Interviewer: The target is Complex III subunit VII from Peronosporaceae, and the starting design is a 78-residue minibinder.

Target sequence: MSLISKVAGLYQKSISKSFGMYGLKYDDALVDTAAIQTALHWVNGEDYQARTKRIARAADCSLKRSYLPDEIQAIQRPLDFYVSQKAVEAEKLAAERAELTRW

Starting design: SPHFPENYSRIYRRGSNIFIVQVVPRYLFIFDVRNLPLAVVPLEEDGSLSEAAIRRLREVAEEGSPEEREVIERVLNQ

Backbone model:
Amino acid sequence: MSLISKVAGLYQKSISKSFGMYGLKYDDALVDTAAIQTALHWVNGEDYQARTKRIARAADCSLKRSYLPDEIQAIQRPLDFYVSQKAVEAEKLAAERAELTRW
Amino acid sequence: SPHFPENYSRIYRRGSNIFIVQVVPRYLFIFDVRNLPLAVVPLEEDGSLSEAAIRRLREVAEEGSPEEREVIERVLNQ
């Protein structure tokens, strides 16, 4: 395991803990680019509703100056990249379409 | 009250800290360099902060480091 991999792992652990205390996923806070907008459109309605509920819960935690109970924090999956994975696919499709239509 | 468009995103460097302030509709997120949420507060439909959100941000600033206070004060003056 390289030094760079160890540093990346420590950074992910810090992000995972911080977002988990609020019940957030990293992908809940992504900046709204064209690829992200497309990816969000591809997220099914159930997962989108869950995103909305997670964000509302995090705002409630912030307003109340509290964190989720430890038991709920333990089951969070903050590094579930449910949007950014789709955004990569959206960018690939856009690039393929651009190449095909340039002809 | 302060007002934020949907595509608002700013990076503030203070000492060794980097803060990110960004809008994810309909919420304002403030993170430090570790991507620790300092605050997540709702935005009104017009992009403004509610009185409760402003009060919460002032509390975070009051309890925070000088760098965190400065970033939050900039947010409150948007």

How does the binder sit on the target?

Designer: At the outset, it has no placement we can trust. Every structure and outcome we discuss is a computed view of the interface, not a laboratory measurement.

Interviewer: The first trial is R56→D, in the binder's helix. Is this variant a tighter or a looser binder?

Designer: Looser, by prediction, so the starting design remains the parent sequence, the one we build on. A long, positive side chain becomes short and negative, but neither version has a reliable placement, so contacts can't explain the result.

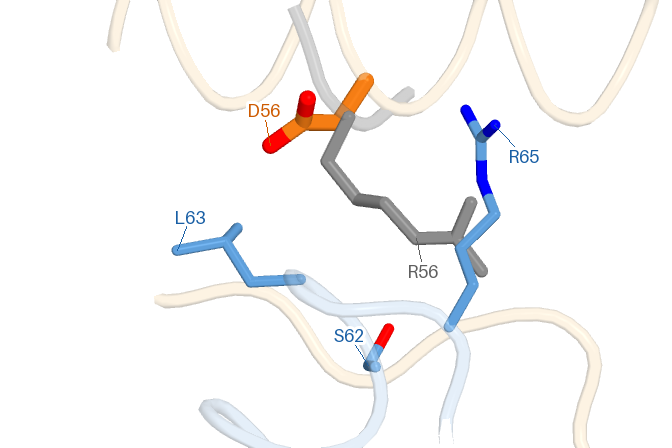
R56→D, with the old side chain in gray, the new one in orange, and target residues S62, L63 and R65 in blue. Here and below, any dashes link polar atoms that lie close in one sampled model; the description keeps to bonds found in a majority of the models.

Interviewer: Is the binder improved by R34→N, in a loop?

Designer: It appears not; predicted binding is about the same, and R34 stays. Swapping the charge for a small, neutral amide leaves the binder's placement unresolved.

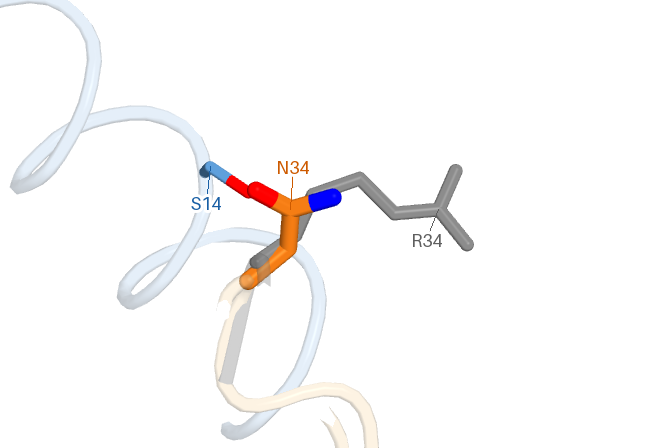
R34→N, shown with target S14.

Interviewer: Suppose I claim that V41→L, in the fourth strand, beats the parent sequence. Agree or disagree?

Designer: Agree, it is predicted to bind better, and L41 is carried forward. The binder now has a discernible placement, with the leucine just brushing target S62 and L63. Its extra reach may suit the nonpolar L63, though such light contact is a thin explanation.

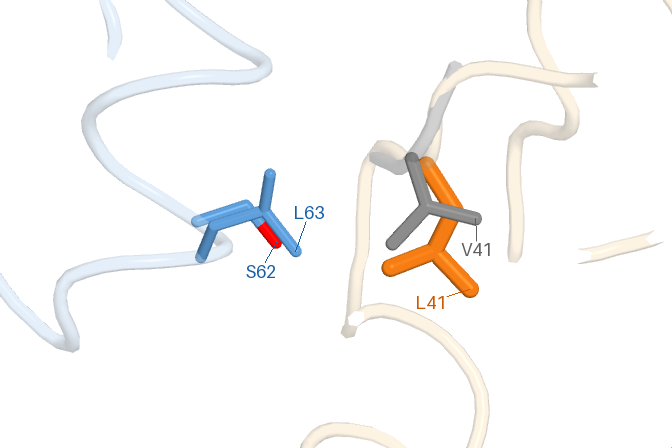
V41→L, shown with target S62 and L63.

Interviewer: What does P25→Q, in a loop, do to the interaction?

Designer: It tightens the modelled interaction greatly, and Q25 joins the parent sequence. Proline makes no lasting contact, whereas glutamine hydrogen-bonds to target Y48 and T52 and rests against R51 and T52. The amide suits that polar patch, though freeing the loop from proline's rigid ring could also matter.

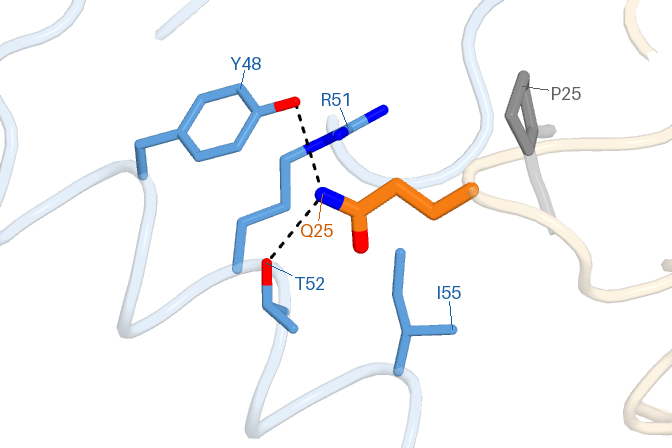
P25→Q, shown with target Y48, R51, T52 and I55.

Interviewer: True or false: A39→P, in the fourth strand, alters how well the design binds.

Designer: False; it is expected to bind about as well, and A39 stays. Either residue only grazes target S62. Elsewhere, the backbone of binder L38 gains a hydrogen bond to target Y22, while binder R34 stops leaning on target Y11. Those shifts may cancel.

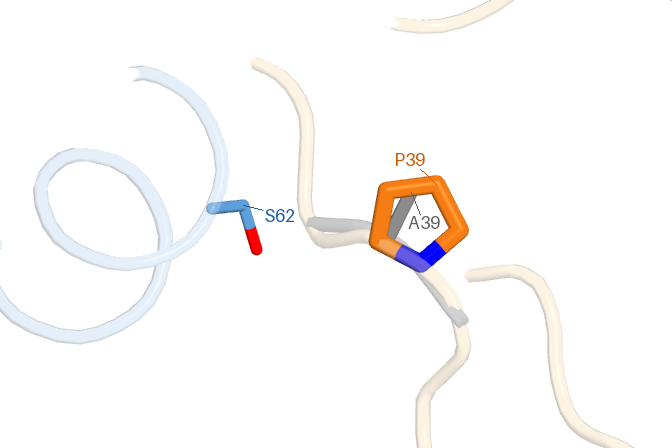
A39→P, shown with target S62.

Interviewer: How would you describe the impact of E59→L, in the helix?

Designer: Negative, in the prediction, so we keep E59. The glutamate lightly touches target R65, and leucine finds no regular partner. Opposite charges attract even without close packing, so losing the acid near that arginine may be the cost.

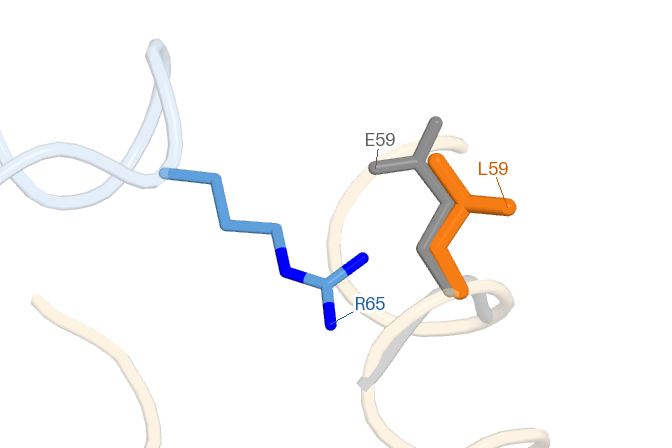
E59→L, shown with target R65.

Interviewer: With Y27→W, in the third strand, is binding tighter or looser?

Designer: It is predicted to be far looser, and Y27 stays. The tyrosine lies against target I55, A56 and A59, a nonpolar helix face. With tryptophan, the binder no longer has a dependable placement. The larger double ring probably cannot fit where the single ring does.

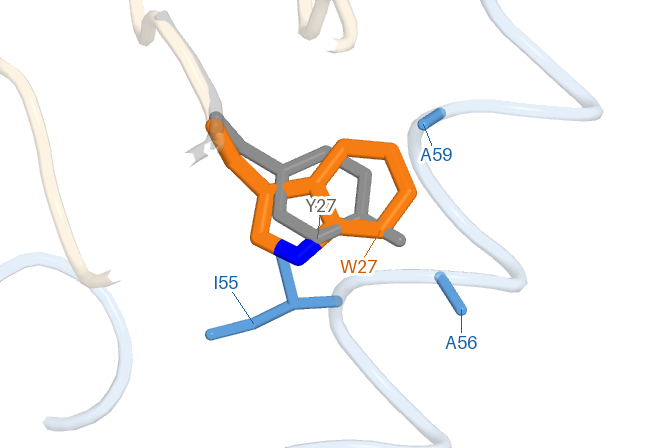
Y27→W, shown with target I55, A56 and A59.

Interviewer: Does Q25→E, back in the loop, improve the binder?

Designer: It appears not; computed binding hardly moves, so Q25 remains. Glutamate keeps the hydrogen bond to target Y48, loses touch with T52 and forms a salt bridge with R51. Binder V24 also picks up target V31. The new attractions may offset the loss, or the position may simply be tolerant.

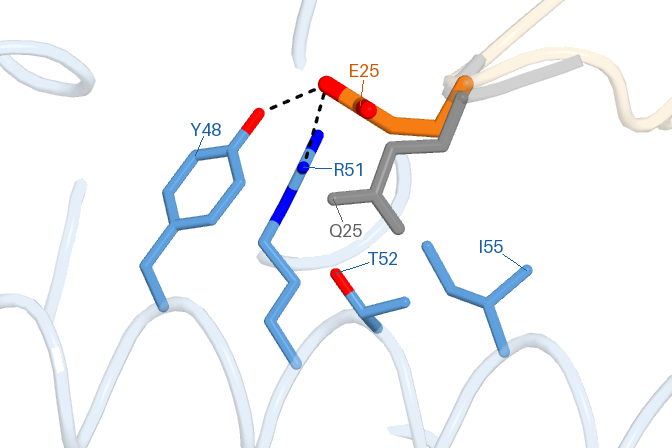
Q25→E, shown with target Y48, R51, T52 and I55.

Interviewer: Take E63→K, in the binder's helix. Would you agree or disagree that it makes a better binder?

Designer: Disagree; it is predicted to bind worse, and we keep E63. The glutamate forms a salt bridge with target R65, while lysine makes no consistent contact. Reversing the charge removes an attraction and may add repulsion.

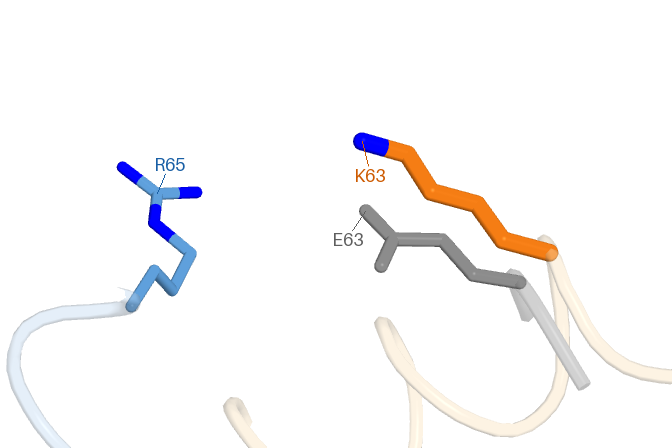
E63→K, shown with target R65.

Interviewer: Tell me what V24→W, in the second strand, does to the interaction.

Designer: It loosens the modelled interaction sharply, so V24 stays. Valine nestles against target A29, but with tryptophan the whole binder's placement becomes uncertain. I infer that this spot has room for a compact side chain and not for a broad ring system.

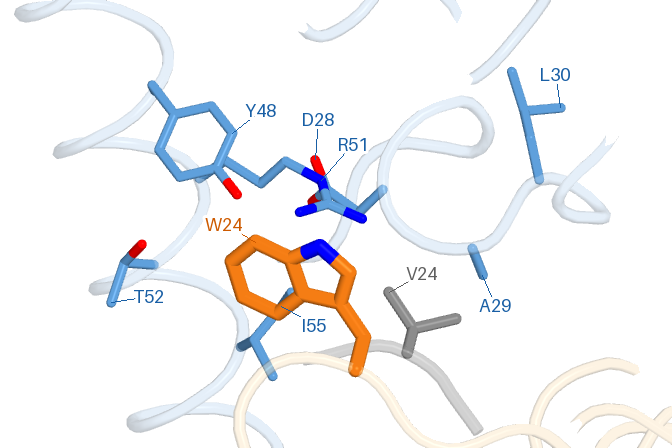
V24→W, shown with target D28, A29, L30, Y48, R51, T52 and I55.

Interviewer: True or false: with E63→W, in the helix, the design no longer matches the parent sequence in binding.

Designer: True, it is expected to bind less well, and E63 stays again. Tryptophan lies against target R65 but cannot form the salt bridge. Binder L36 also shifts from target S18 to F19. Since both lysine and tryptophan fall short, the negative charge seems to be what counts.

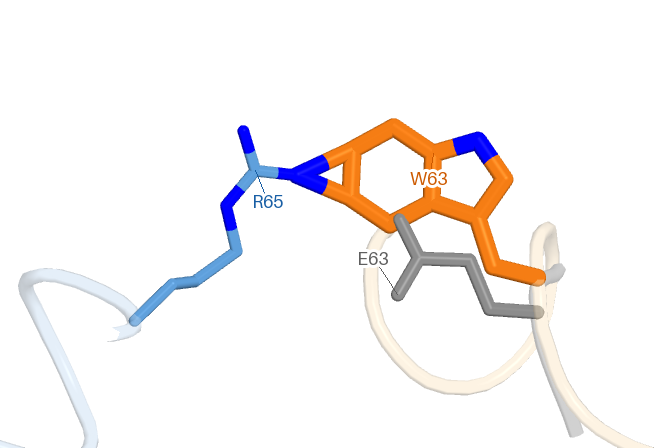
E63→W, shown with target R65.

Interviewer: What is the impact of L36→G, in the fourth strand?

Designer: Positive, according to the prediction, and G36 is carried forward. Leucine sits against target S18, Y22 and Y67, with a backbone hydrogen bond to S18. Glycine only skims S18 and F19. Elsewhere, however, binder I11 now meets target L3, binder I20 meets target I4, and binder V24 meets target V31. Removing the side chain and freeing the backbone may let the partners settle together over a wider area.

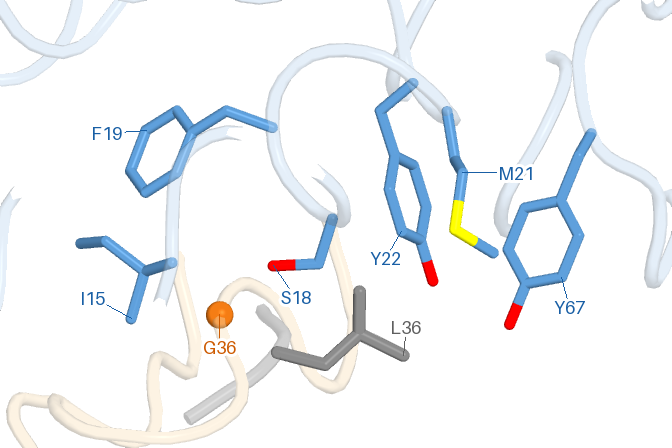
L36→G, shown with target I15, S18, F19, M21, Y22 and Y67.

Interviewer: Relative to that parent sequence, does A52→E, in the helix, bind more tightly or more loosely?

Designer: Neither; predicted affinity is about level, and A52 stays. Alanine scarcely reaches target L63, while glutamate rests against it. A leucine offers nothing to pair with the charge, which may be why the closer contact brings no gain.

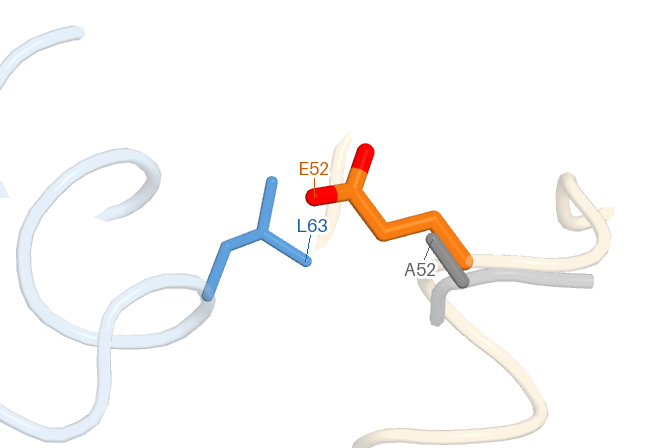
A52→E, shown with target L63.

Interviewer: Is the design improved by F29→V, in the third strand?

Designer: It appears not; modelled binding is much the same, so F29 remains. The phenylalanine ring presses against target L24, A29 and I55, and valine holds none of those contacts. Losing that much nonpolar packing would usually cost something, so the contacts don't explain this outcome.

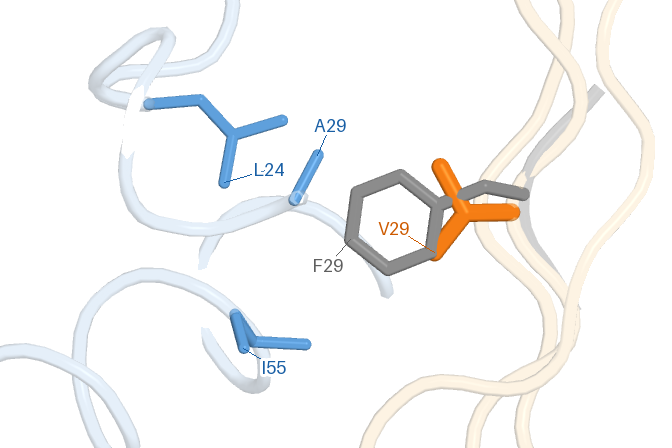
F29→V, shown with target L24, A29 and I55.

Interviewer: Agree or disagree: R34→L, in its loop, gives a better binder than the parent sequence.

Designer: Disagree; the prediction is about equal, and R34 stays. Arginine both lies against target Y11 and hydrogen-bonds to it. Leucine keeps the packing, and the backbone of binder V33 gains a hydrogen bond to that tyrosine, perhaps compensating. The binder's contacts with target L3, I4 and V31 through I11, I20 and V24 drop away without evident cost, so they may not fully explain the benefit of G36.

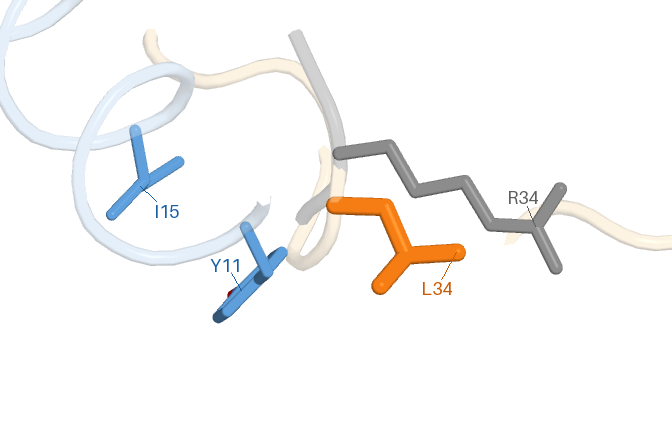
R34→L, shown with target Y11 and I15.

Interviewer: What does A39→L, in the fourth strand, do to the interaction?

Designer: Nothing notable; the computed interaction holds, and we keep A39. Leucine, like alanine, only brushes target S62. Binder P37 gains packing with target L24, and the binder's L38 backbone bonds to target Y22. Meanwhile, binder I11 loses target L3, and binder V24 loses target A29 and V31. Contact seems to be merely redistributed.

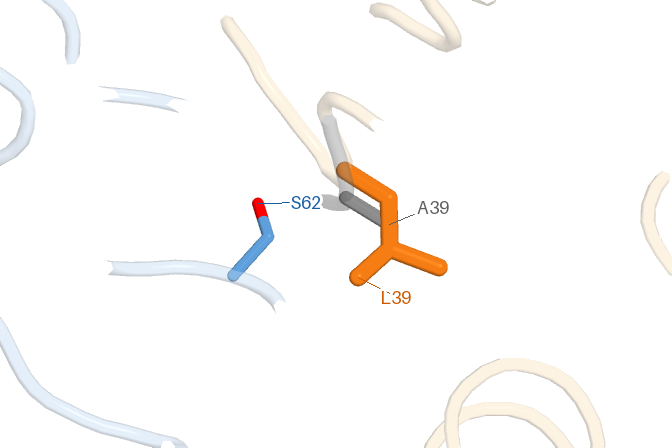
A39→L, shown with target S62.

Interviewer: True or false: the loop change Q25→T alters how well the design binds.

Designer: False; it is predicted to bind about as well, and Q25 stays. Threonine gives up the hydrogen bonds to target Y48 and T52 and only grazes R51 and I55. Binder I11, I20 and V24 also lose target L3, I4 and V31, respectively. With glutamate and threonine each matching glutamine, the large earlier gain may owe more to removing proline than to any particular hydrogen bond.

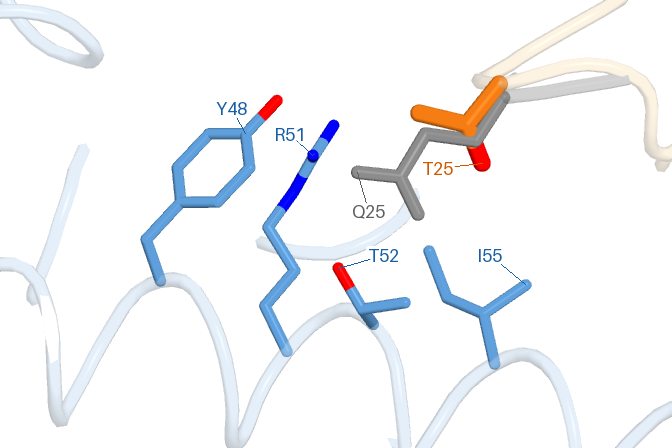
Q25→T, shown with target Y48, R51, T52 and I55.

Interviewer: How would you describe the impact of A39→H, in the fourth strand?

Designer: Negligible, by prediction, so A39 remains. Histidine keeps alanine's faint contact with target S62 and also skims Y22. Binder F31 and P37 gain packing with target A29 and L24, respectively, and the binder's L38 backbone bonds to target Y22. In exchange, binder R56 lets go of target S62, and binder E59 loses the salt bridge it makes with target R65 in this parent sequence. The trades appear to balance.

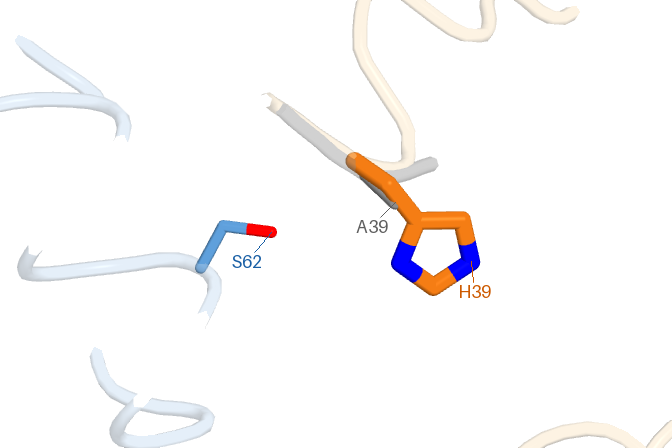
A39→H, shown with target S62.

Interviewer: Does A52→V, in the helix, make a tighter or a looser binder?

Designer: Neither; expected affinity roughly matches the parent sequence, and A52 stays. Both side chains sit just within reach of target L63, so the added nonpolar bulk apparently finds little to cover.

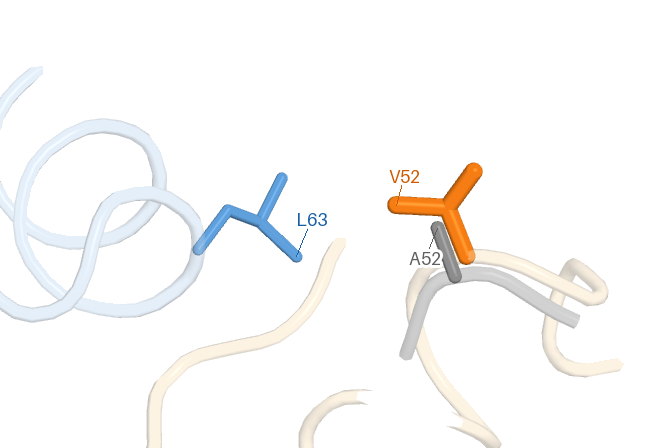
A52→V, shown with target L63.

Interviewer: Which design comes out best overall?

Designer: The one carrying P25→Q/L36→G/V41→L. It is predicted to bind far better than the starting design, and its interface is modelled with confidence.

Final design: SPHFPENYSRIYRRGSNIFIVQVVQRYLFIFDVRNGPLAVLPLEEDGSLSEAAIRRLREVAEEGSPEEREVIERVLNQ

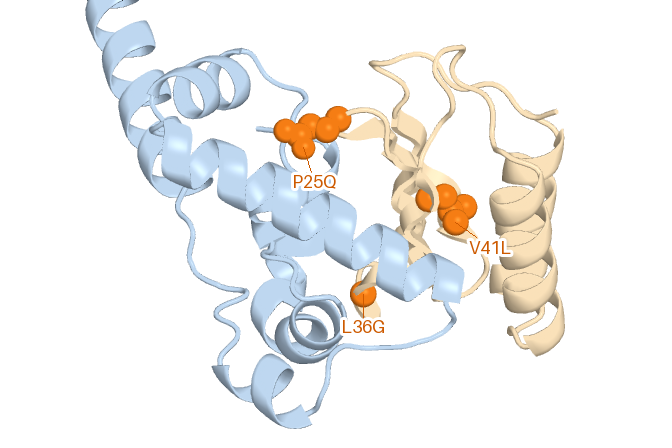
The whole final complex, with the target in pale blue, the binder in pale orange, and the side chains that differ from the start as orange spheres.

Interviewer: So what does this target want from a binder?

Designer: The predictions favor largely nonpolar strands laid against its helices. Binder Y27 covers target I55, A56 and A59, and the compact binder V24 fits against target A29 and V31. Along the fourth strand, binder P37 meets target S18, F19 and Y22, and binder V40 meets target A58, A59 and S62, though no trial varies those positions. Leucine is favored over valine at binder position 41, beside target L63, and glycine over leucine at 36. At binder position 25, glutamine is favored over proline, with glutamate and threonine serving about equally.

Near target R65, the predictions favor glutamates at binder positions 59 and 63. That doesn't extend to every nearby position: binder R56 ends up against target S62, L63 and R65 despite the like charge, and aspartate there fares worse in the starting design.

Binder positions 29, 34, 39 and 52 tolerate the replacements tried, without predicted gain. What the predictions disfavor is restoring proline at 25, giving up either of those glutamates, or putting tryptophan at 24 or 27.